# Redesigning a minibinder against a SecDF P1 head subdomain protein

The target is a SecDF P1 head subdomain domain-containing protein, possibly just one domain of it: MLMMASPAIAQSNAETVVRFTGFLGDLRFSAEQLRAELDNATDDTAQVAIALDEDASAAFALFTRTHLNQPVTMFVCGETAAAPTITAEITSGFAITDPIERDRAAEIVDALNGLQPCPE

The starting minibinder has 63 residues: RLDRYPIRLAGVSRLAGRTVYRYEADAETYERLLADGFVFNGAYQEPDGTVVLFRDEDVPLPQ

Folding the sequences together gives this model.
């Protein structure tokens, strides 16, 4: 029985919880590189706020600088979560989703924090 | 002082030992803020034209 989840070949894909895509590249983060929480929650919806660690923040700053004035798409747990146009390099190490149904946002937060698998 | 601009505080996140403020403004207001010396730690524009601005707590606001 393997103590690790699967052979190394699939680890990066199985571990990606946040992904950004743009015309000039693709950026992926695993749960170990970030923390997440609910933000702006109402009875019906919430946003998922994401804080990247230091190395991930540097990669995100470069990605956003590379995509100045271009649209990018953010995926959380494999689903589209935002599609903004970058207007200035993001050095805050912070990203946030569009509003998501409240219960689903909470499940996504747990998955991004590594407490559960990404929901279906 | 941001109260002289049509900008809204959309959220405050205290996550991973950091505090980051998020603001929303239209593009004209964003350009005015930059011209008036405000510094932000990132910005993006939503499909509806709203500009989202990030500011780390440590970045002071001009007087």
């Amino acid at each position: 029985m393997l103590m690790m989840a699967s052979p190394a070949i699939a680890q990066s894909n199985a571990e990606t919880v946040v992904r950004f895509t743009g015309f000039l590249g693709d950026l992926r983060f695993s749960a170990e590189q970030l923390r997440a929480e609910l933000d702006n929650a109402t009875d019906d919806t919430a946003q998922v706020a994401i804080a990247l660690d230091e190395d991930a923040s540097a990669a995100f700053a470069l990605f956003t600088r590379t995509h100045l004035n271009q649209p990018v798409t953010m995926f959380v747990c494999g689903e589209t979560a935002a599609a903004p146009t970058i207007t200035a390099e993001i050095t805050s190490g912070f990203a946030i989703t569009d509003p998501i149904e409240r219960d689903r946002a909470a499940e996504i937060v747990d998955a991004l924090n590594g407490l559960q698998p990404c929901p279906e | 002082r941001l109260d002289r601009y049509p900008i809204r505080l959309a959220g405050v996140s205290r996550l991973a030992g950091r505090t980051v403020y998020r603001y929303e403004a239209d593009a004209e207001t964003y350009e005015r803020l930059l011209a008036d010396g405000f510094v932000f730690n990132g910005a993006y524009q939503e499909p509806d034209g709203t500009v989202v601005l990030f500011r780390d707590e440590d970045v002071p606001l001009p007087q």

The site is built mainly from target strands and loops. The binder's third strand pairs with the target backbone between Thr85 and Ser92. Side chains from its other strands cover the target's Ala51, Ile90, Phe94 and Ile96, a nonpolar surface bordered by Arg35, Glu37 and Asp39.

All structures and outcomes here are computed, not measured. Each variant makes replacements in the running best, initially the starting binder, and is compared with it.

## 1. L15F/N41E/A43I

Binder Leu15 rests on target Arg35, Ala36, Glu37 and Ala51. In the binder's third strand, Asn41 pairs with the backbone of target Thr91 and Ser92, and Ala43 with that of target Thr87 and Ala88.

Predicted affinity decreases sharply, and no reliable complex emerges. Larger side chains may crowd both regions, but the effects cannot be separated.

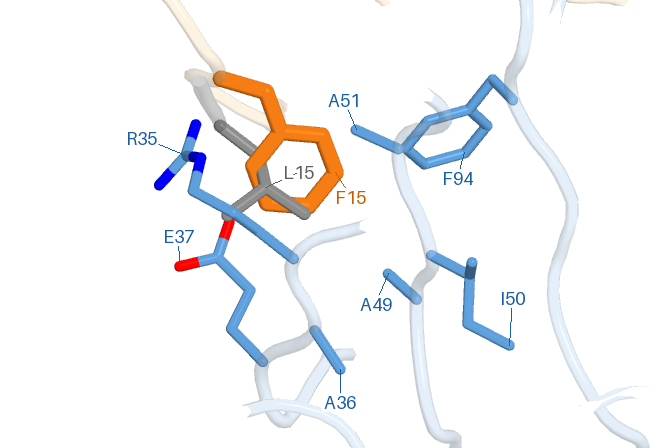
L15F beside target Arg35, Glu37 and Ala51, with the old side chain gray, the new one orange and target residues blue. In every panel, a dashed line is a polar contact in that particular model; some don't hold up in repeat predictions, and the text doesn't count them.

## 2. N41Y/G42M/Q45M

All three replacements fall in the binder's pairing strand. Asn41 bonds to target Thr91 and Ser92, Gly42 grazes target Ala88, Glu89 and Ile90, and Gln45 pairs with target Thr85.

The combination is computed to be very unfavorable. Its placement is uncertain, though added bulk could plausibly hold the two backbones apart.

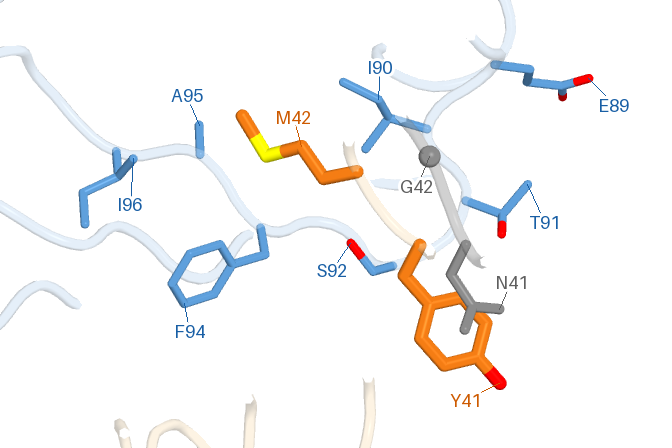
N41Y/G42M near target Glu89, Ile90, Thr91 and Ser92.

## 3. L15I/Q45E

Binder Leu15 covers target Ala51 and Arg35 through Glu37, while binder Gln45 meets target Thr85 backbone to backbone.

This variant is expected to be a weaker binder. Glu45 keeps the backbone bond, but Ile15 loses target Ala36. Isoleucine branches closer to the main chain than leucine and may fit less snugly in this particular design.

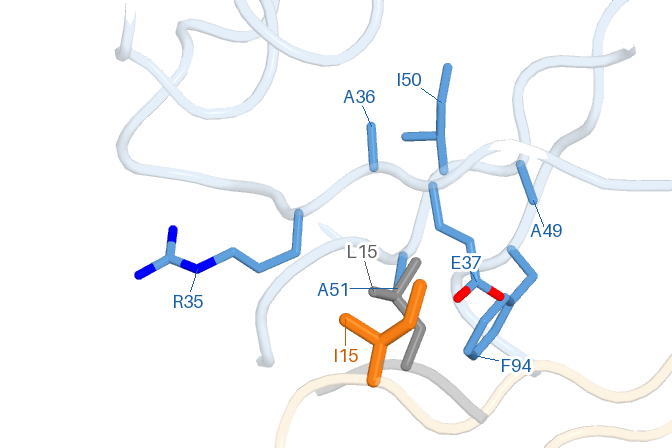
L15I with target Arg35, Ala36, Glu37 and Ala51.

## 4. S13V/R14Y/Q45Y

In the binder's first strand, Ser13 lies against target Phe94 and Arg14 only brushes target Glu37. Binder Gln45 pairs with target Thr85.

A large decrease in predicted affinity follows, with no dependable binding geometry. Losing a small polar side chain or a positive charge near the target's acidic residues might matter, but no contacts confirm this.

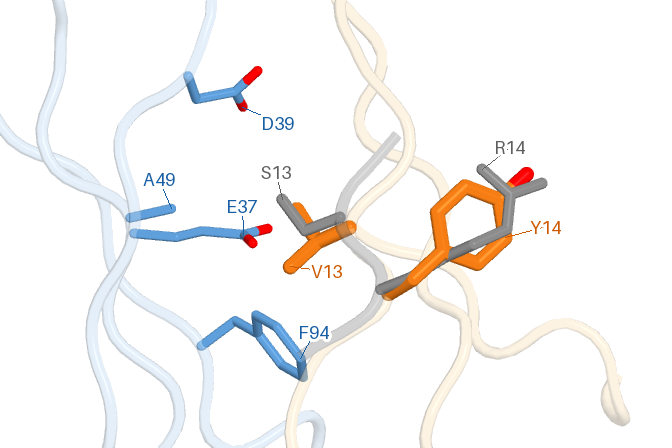
S13V/R14Y near target Glu37, Asp39 and Phe94.

## 5. R22S/A43L

Binder Arg22, in the second strand, forms a salt bridge with target Asp39 and leans on target Ile96. Binder Ala43 pairs with target Thr87 and Ala88.

The pair is computed to be strongly unfavorable, and the binder cannot be placed with confidence. Serine has neither arginine's charge nor its reach, a likely cost, although leucine could also disturb the strand pairing.

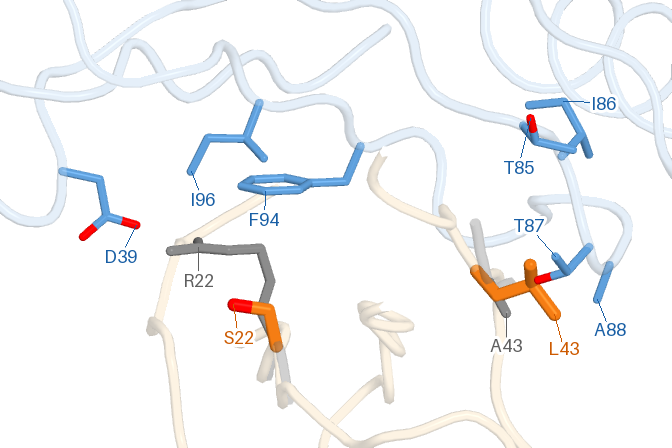
R22S/A43L overlaid on the earlier design's pose, near target Asp39, Thr87 and Ile96.

## 6. L15I/Q45E/E57A

The replacements of variant 3 return, at binder Leu15 over target Ala51 and binder Gln45 beside target Thr85. They are joined by one at Glu57, a binder loop residue with no lasting target contact.

Predicted affinity increases, and this becomes the running best. Ile15 keeps leucine's partners and adds target Ala49, Ile50 and Phe94. Binder Ala16 gains target Arg35, while backbone bonds to target Asn40 and Ser92 are lost.

Only E57A distinguishes this from variant 3, so it makes the difference in this background. Ala57 has no steady contact either, which suggests an indirect effect, perhaps through less negative charge facing an acidic target.

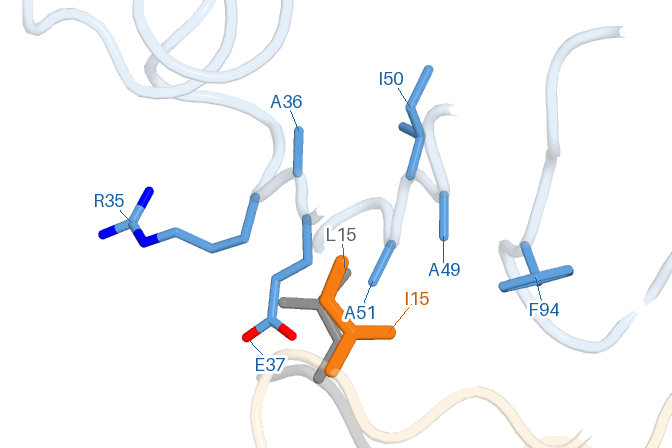
L15I among target Ala49, Ile50, Ala51 and Phe94.

## 7. I15F/G42M/F54Y

Binder Ile15 spans the target patch around Ala36 and Ala51, and binder Gly42 skims target Ala88 through Ile90. Phe54, in the binder's fourth strand, touches target Ile90 and Phe94.

A much weaker binder is expected, and the pose shifts. Phe15 loses target Phe94, Met42 meets target Pro84 and Ile90, and Tyr54 moves to target Ile96 and hydrogen-bonds to target Gln47. Binder Arg22 loses its salt bridge. The extra bulk seems to create new contacts at the expense of the original alignment.

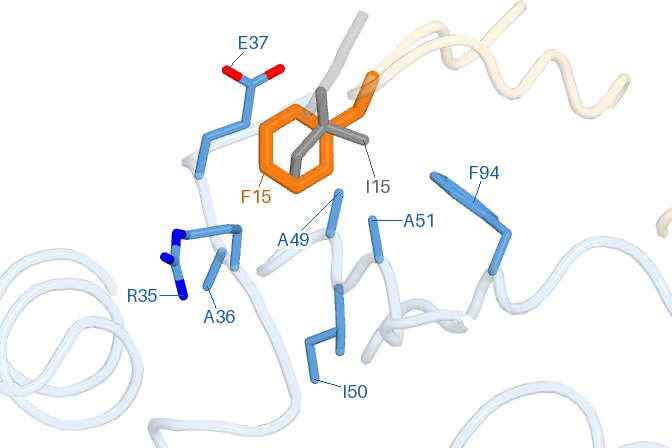
I15F with target Ala36, Ala51 and Phe94.

## 8. R18N/Y44H/E45L

Binder Arg18 hydrogen-bonds to the backbone of target Leu52 and Ser92. Binder Tyr44 lies on target Pro84 and Ile86 and bonds through its backbone to target Thr87, while Glu45 pairs with target Thr85.

Predicted affinity decreases steeply, leaving no trustworthy pose. Asparagine may be too short for arginine's bonds, and histidine offers less nonpolar surface than tyrosine.

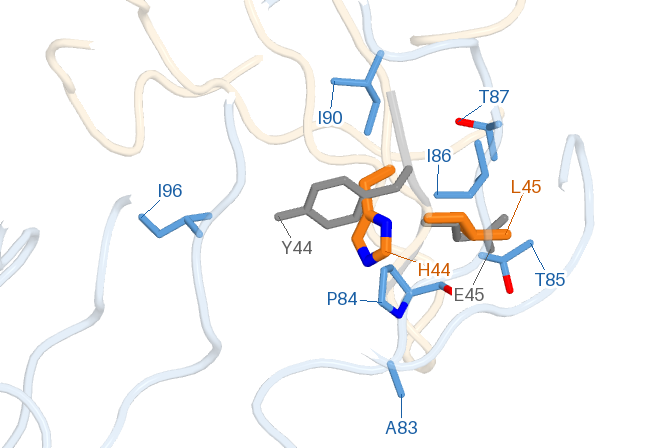
Y44H/E45L overlaid on the earlier design's pose, beside target Pro84, Thr85 and Ile86.

## 9. I15M/D56N

Binder Ile15 contacts target Arg35 through Glu37, Ala49 through Ala51, and Phe94. Asp56, in the binder's fourth strand, just reaches target Ser92.

The change is computed to be favorable, and both replacements are carried forward. Met15 retains the same partners, and Asn56 lightly touches target Thr91 and Ser92. Backbone bonds to target Asn40 and Ser92 return, and binder Arg18 takes over from Arg22 against target Phe94, though binder Ser13 loses a bond to target Asp39. Methionine's flexibility or the removal of another negative charge may help the binder settle.

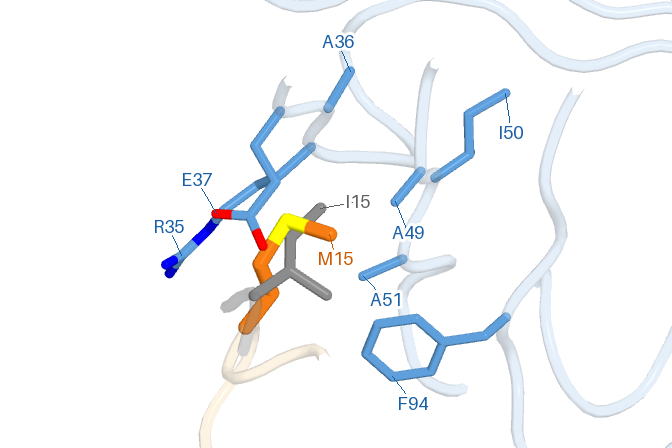
I15M among target Arg35, Glu37, Ala51 and Phe94.

## 10. R18A/R22Q

Binder Arg18 bonds to target Leu52 and Ser92 and lies along target Phe94. Binder Arg22 bridges to target Asp39 and touches target Ile96.

This variant is expected to be a far weaker binder. Ala18 has no persistent contact, and Gln22 keeps target Ile96 without the salt bridge. Binder Phe54 also leaves target Phe94. The arginines' long polar links are probably missed, though their individual shares are unknown.

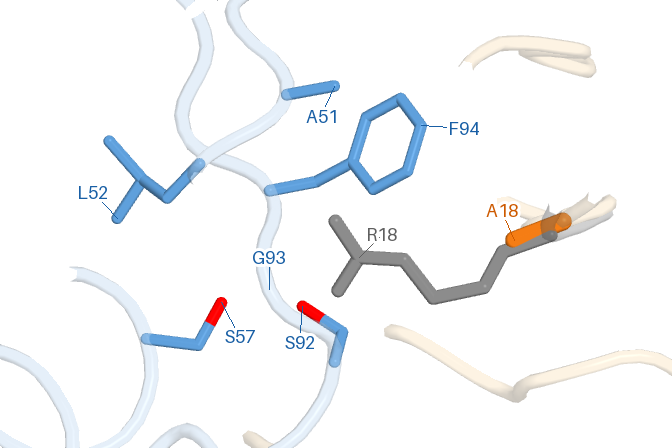
R18A near target Leu52, Ser92 and Phe94.

## 11. E45Q/E46D

Binder Glu45 pairs with target Thr85, and binder Glu46 sits near the like charge of target Asp98.

Predicted affinity is essentially unchanged, so the running best stays. Gln45 makes the same backbone bond, and Asp46 still puts an acid near target Asp98. These conservative replacements apparently preserve both the attraction and the possible repulsion.

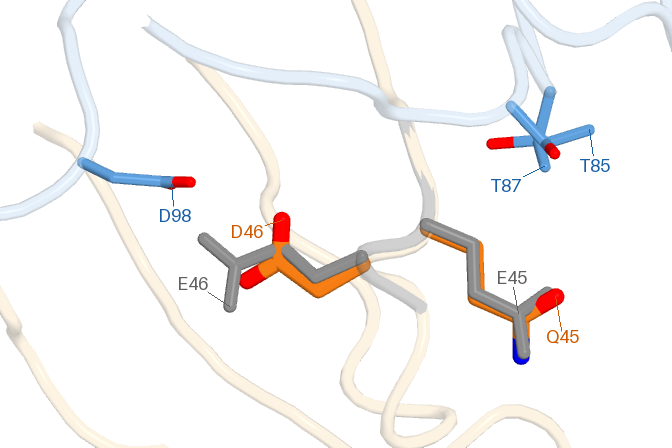
E45Q/E46D beside target Thr85, Thr87 and Asp98.

## 12. M15W/E45K

Binder Met15 occupies the patch between target Arg35 and Phe94, while binder Glu45 bonds to the backbone of target Thr85.

The result is computed to be highly unfavorable. Trp15 reaches target Leu34, Leu52 and Asp53, abandoning much of the original patch. Lys45 keeps its backbone bond, but binder Ala43 and Tyr44 lose hydrogen bonding to target Thr87. The indole may be too large for methionine's place, and the charge reversal could contribute too.

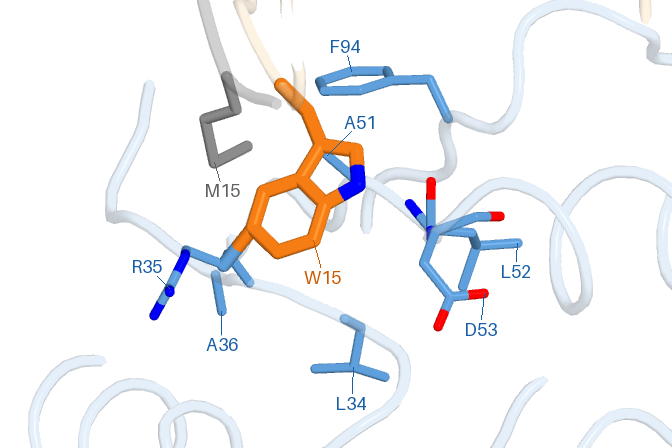
M15W with target Leu34, Arg35, Leu52 and Asp53.

## 13. R18H/Y30T

Binder Arg18 reaches target Leu52, Ser92 and Phe94. Tyr30, in the binder's helix, makes marginal contact with target Thr87 and Ala88.

Predicted affinity decreases greatly. Neither new residue holds a target contact, and binder Met15 loses target Phe94. Since tyrosine touched so little, the loss of arginine's reach is the likelier cause, although threonine could also unsettle the helix.

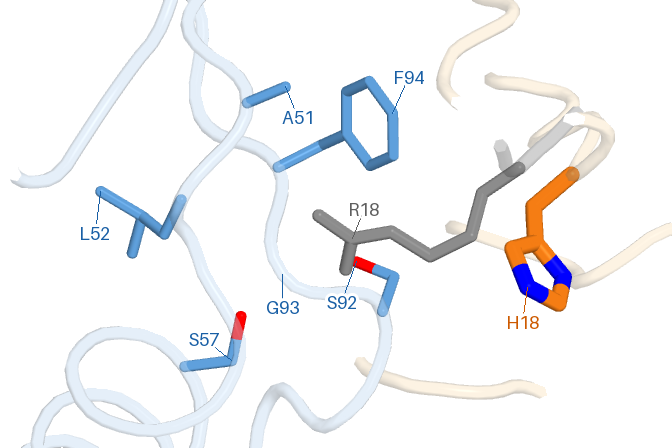
R18H near target Leu52, Ser92, Gly93 and Phe94.

## 14. I7V/F54L

Binder Ile7 lies in a loop without consistent target contact, whereas binder Phe54 presses on target Ile90, Ser92 and Phe94.

A stronger binder is expected, and it becomes the running best. Val7 remains out of contact, and Leu54 keeps target Ile90 and Ser92 but not Phe94. Binder Ser13 regains its bond to target Asp39, and binder Ala43 and Asn56 settle against target Thr87 and Ser92, respectively. The bond to target Asn40 goes. A smaller nonpolar residue at position 54 may let its neighbors approach more closely.

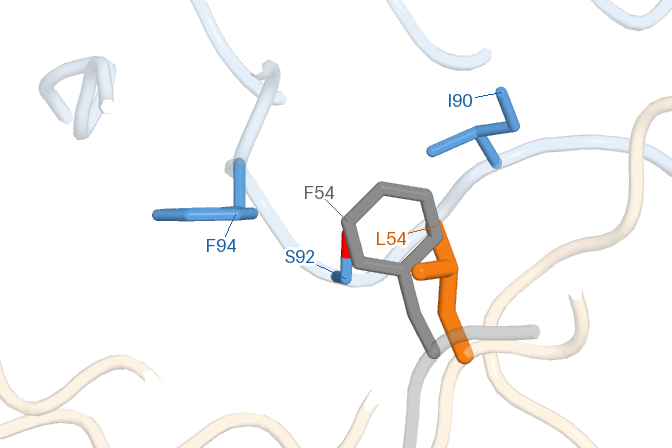
F54L beside target Ile90, Ser92 and Phe94.

## 15. V12R/G42L

Both binder residues make only glancing contact, Val12 with target Asp39 and Gly42 with target Ala88 through Ile90.

The variant is computed to be very unfavorable, with no well-defined complex. As in variants 2 and 7, a large side chain replaces Gly42. A glycine with little contact may be useful because it takes up so little room, though V12R could share the blame.

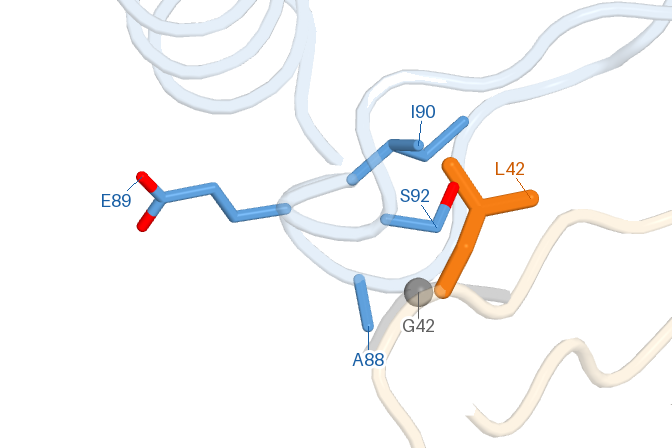
G42L overlaid on the earlier design's pose, near target Ala88, Glu89 and Ile90.

## 16. M15L/E45Q/N56D

Three binder positions revert to their starting residues. Beforehand, Met15 covers the patch around target Ala51, Glu45 pairs with target Thr85, and Asn56 touches target Ser92.

Predicted affinity holds about level, and the running best is retained. Leu15 misses target Phe94, while Gln45 and Asp56 keep their partners. Binder Arg22 gains target Phe94 and binder Tyr30 gains target Thr87, possibly offsetting looser packing around target Ser92.

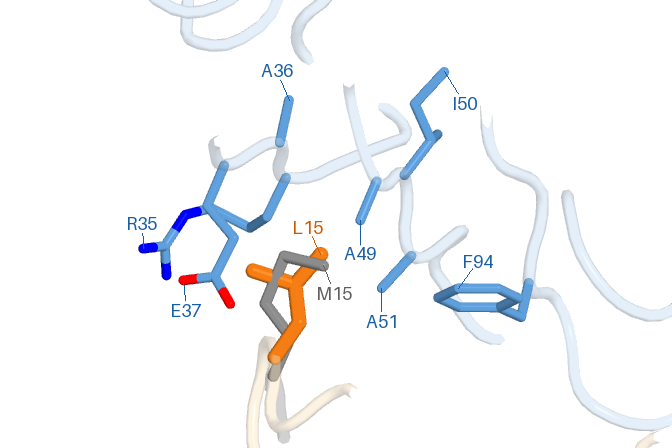
M15L among target Arg35, Ala49, Ala51 and Phe94.

## 17. G42F/L54N

Binder Gly42 sits lightly against target Ala88 through Ile90, and binder Leu54 contacts target Ile90 and Ser92.

This is expected to be a much weaker binder, and its pose is unresolved. Phenylalanine may obstruct the strand pairing, while asparagine would bring a polar amide against the target's nonpolar Ile90.

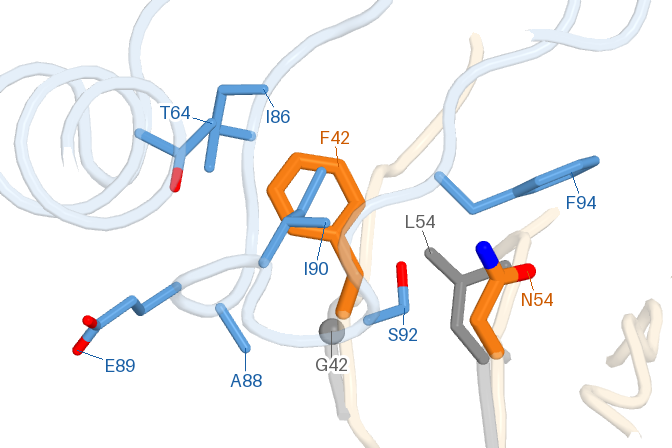
G42F/L54N overlaid on the earlier design's pose, near target Ala88, Ile90 and Ser92.

## 18. M15I/V20I/V59N

Binder Met15 lies across the patch around target Ala51, and binder Val20 touches target Ser92 and Phe94. Val59, in a binder loop, has no stable target contact.

Predicted affinity increases, and all three replacements are kept. Ile15 gives up target Ala49, Ile20 retains only target Phe94, and Asn59 stays out of contact. Binder Arg22 and Leu54 now also reach target Phe94, and binder Ala16 regains target Arg35, though binder Tyr44 loses target Ile86. Fuller enclosure of the target's Phe94 ring may explain the gain, but no single replacement can be credited.

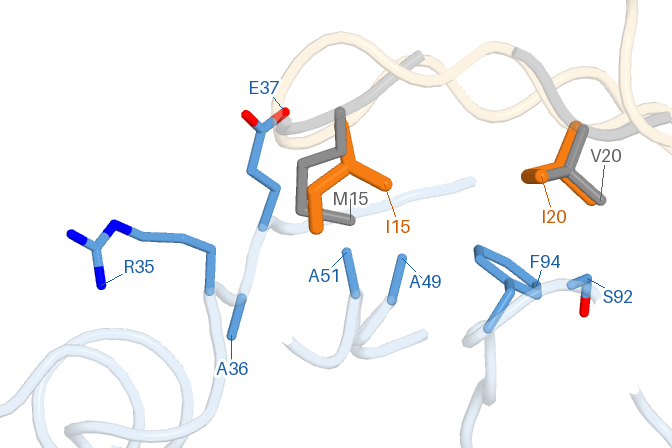
M15I/V20I with target Arg35, Ala51, Ser92 and Phe94.

## What this target wants from a binder

Variant 18 is the best overall, with predicted affinity far above the start and a confidently modelled interface. It carries I7V/L15I/V20I/Q45E/F54L/D56N/E57A/V59N.

Final sequence: RLDRYPVRLAGVSRIAGRTIYRYEADAETYERLLADGFVFNGAYEEPDGTVVLLRNADNPLPQ

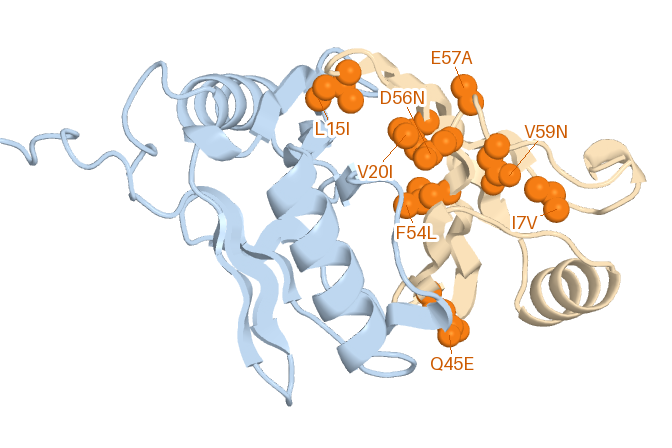
The final complex, with the target pale blue, the binder pale orange and side chains that differ from the start as orange spheres.

The predictions favor medium-sized nonpolar side chains around target Ala51, Ile90 and Phe94: isoleucine, methionine or leucine at binder position 15, depending on context, isoleucine or valine at 20, and leucine at 54. Beside these, small polar Ser13 touches target Phe94 and bonds to target Asp39.

They also favor keeping the binder's Arg18 for the target backbone at Leu52, Ser92 and Gly93, and its Arg22 for the salt bridge to target Asp39. Binder residues 41 to 45 supply the backbone pairing, with Asn41, compact Gly42 and Ala43, Tyr44 against target Pro84, and either glutamate or glutamine at 45. Away from the interface, alanine is preferred to glutamate at binder position 57 in the one background compared.

The predictions argue against aromatic residues at 15, bulk at 42 or 43, polar groups at 54, and shorter side chains at 18 or 22. Each was tried only alongside other replacements, so the best-supported warnings are those that recur in different combinations, especially at binder positions 15, 18 and 42.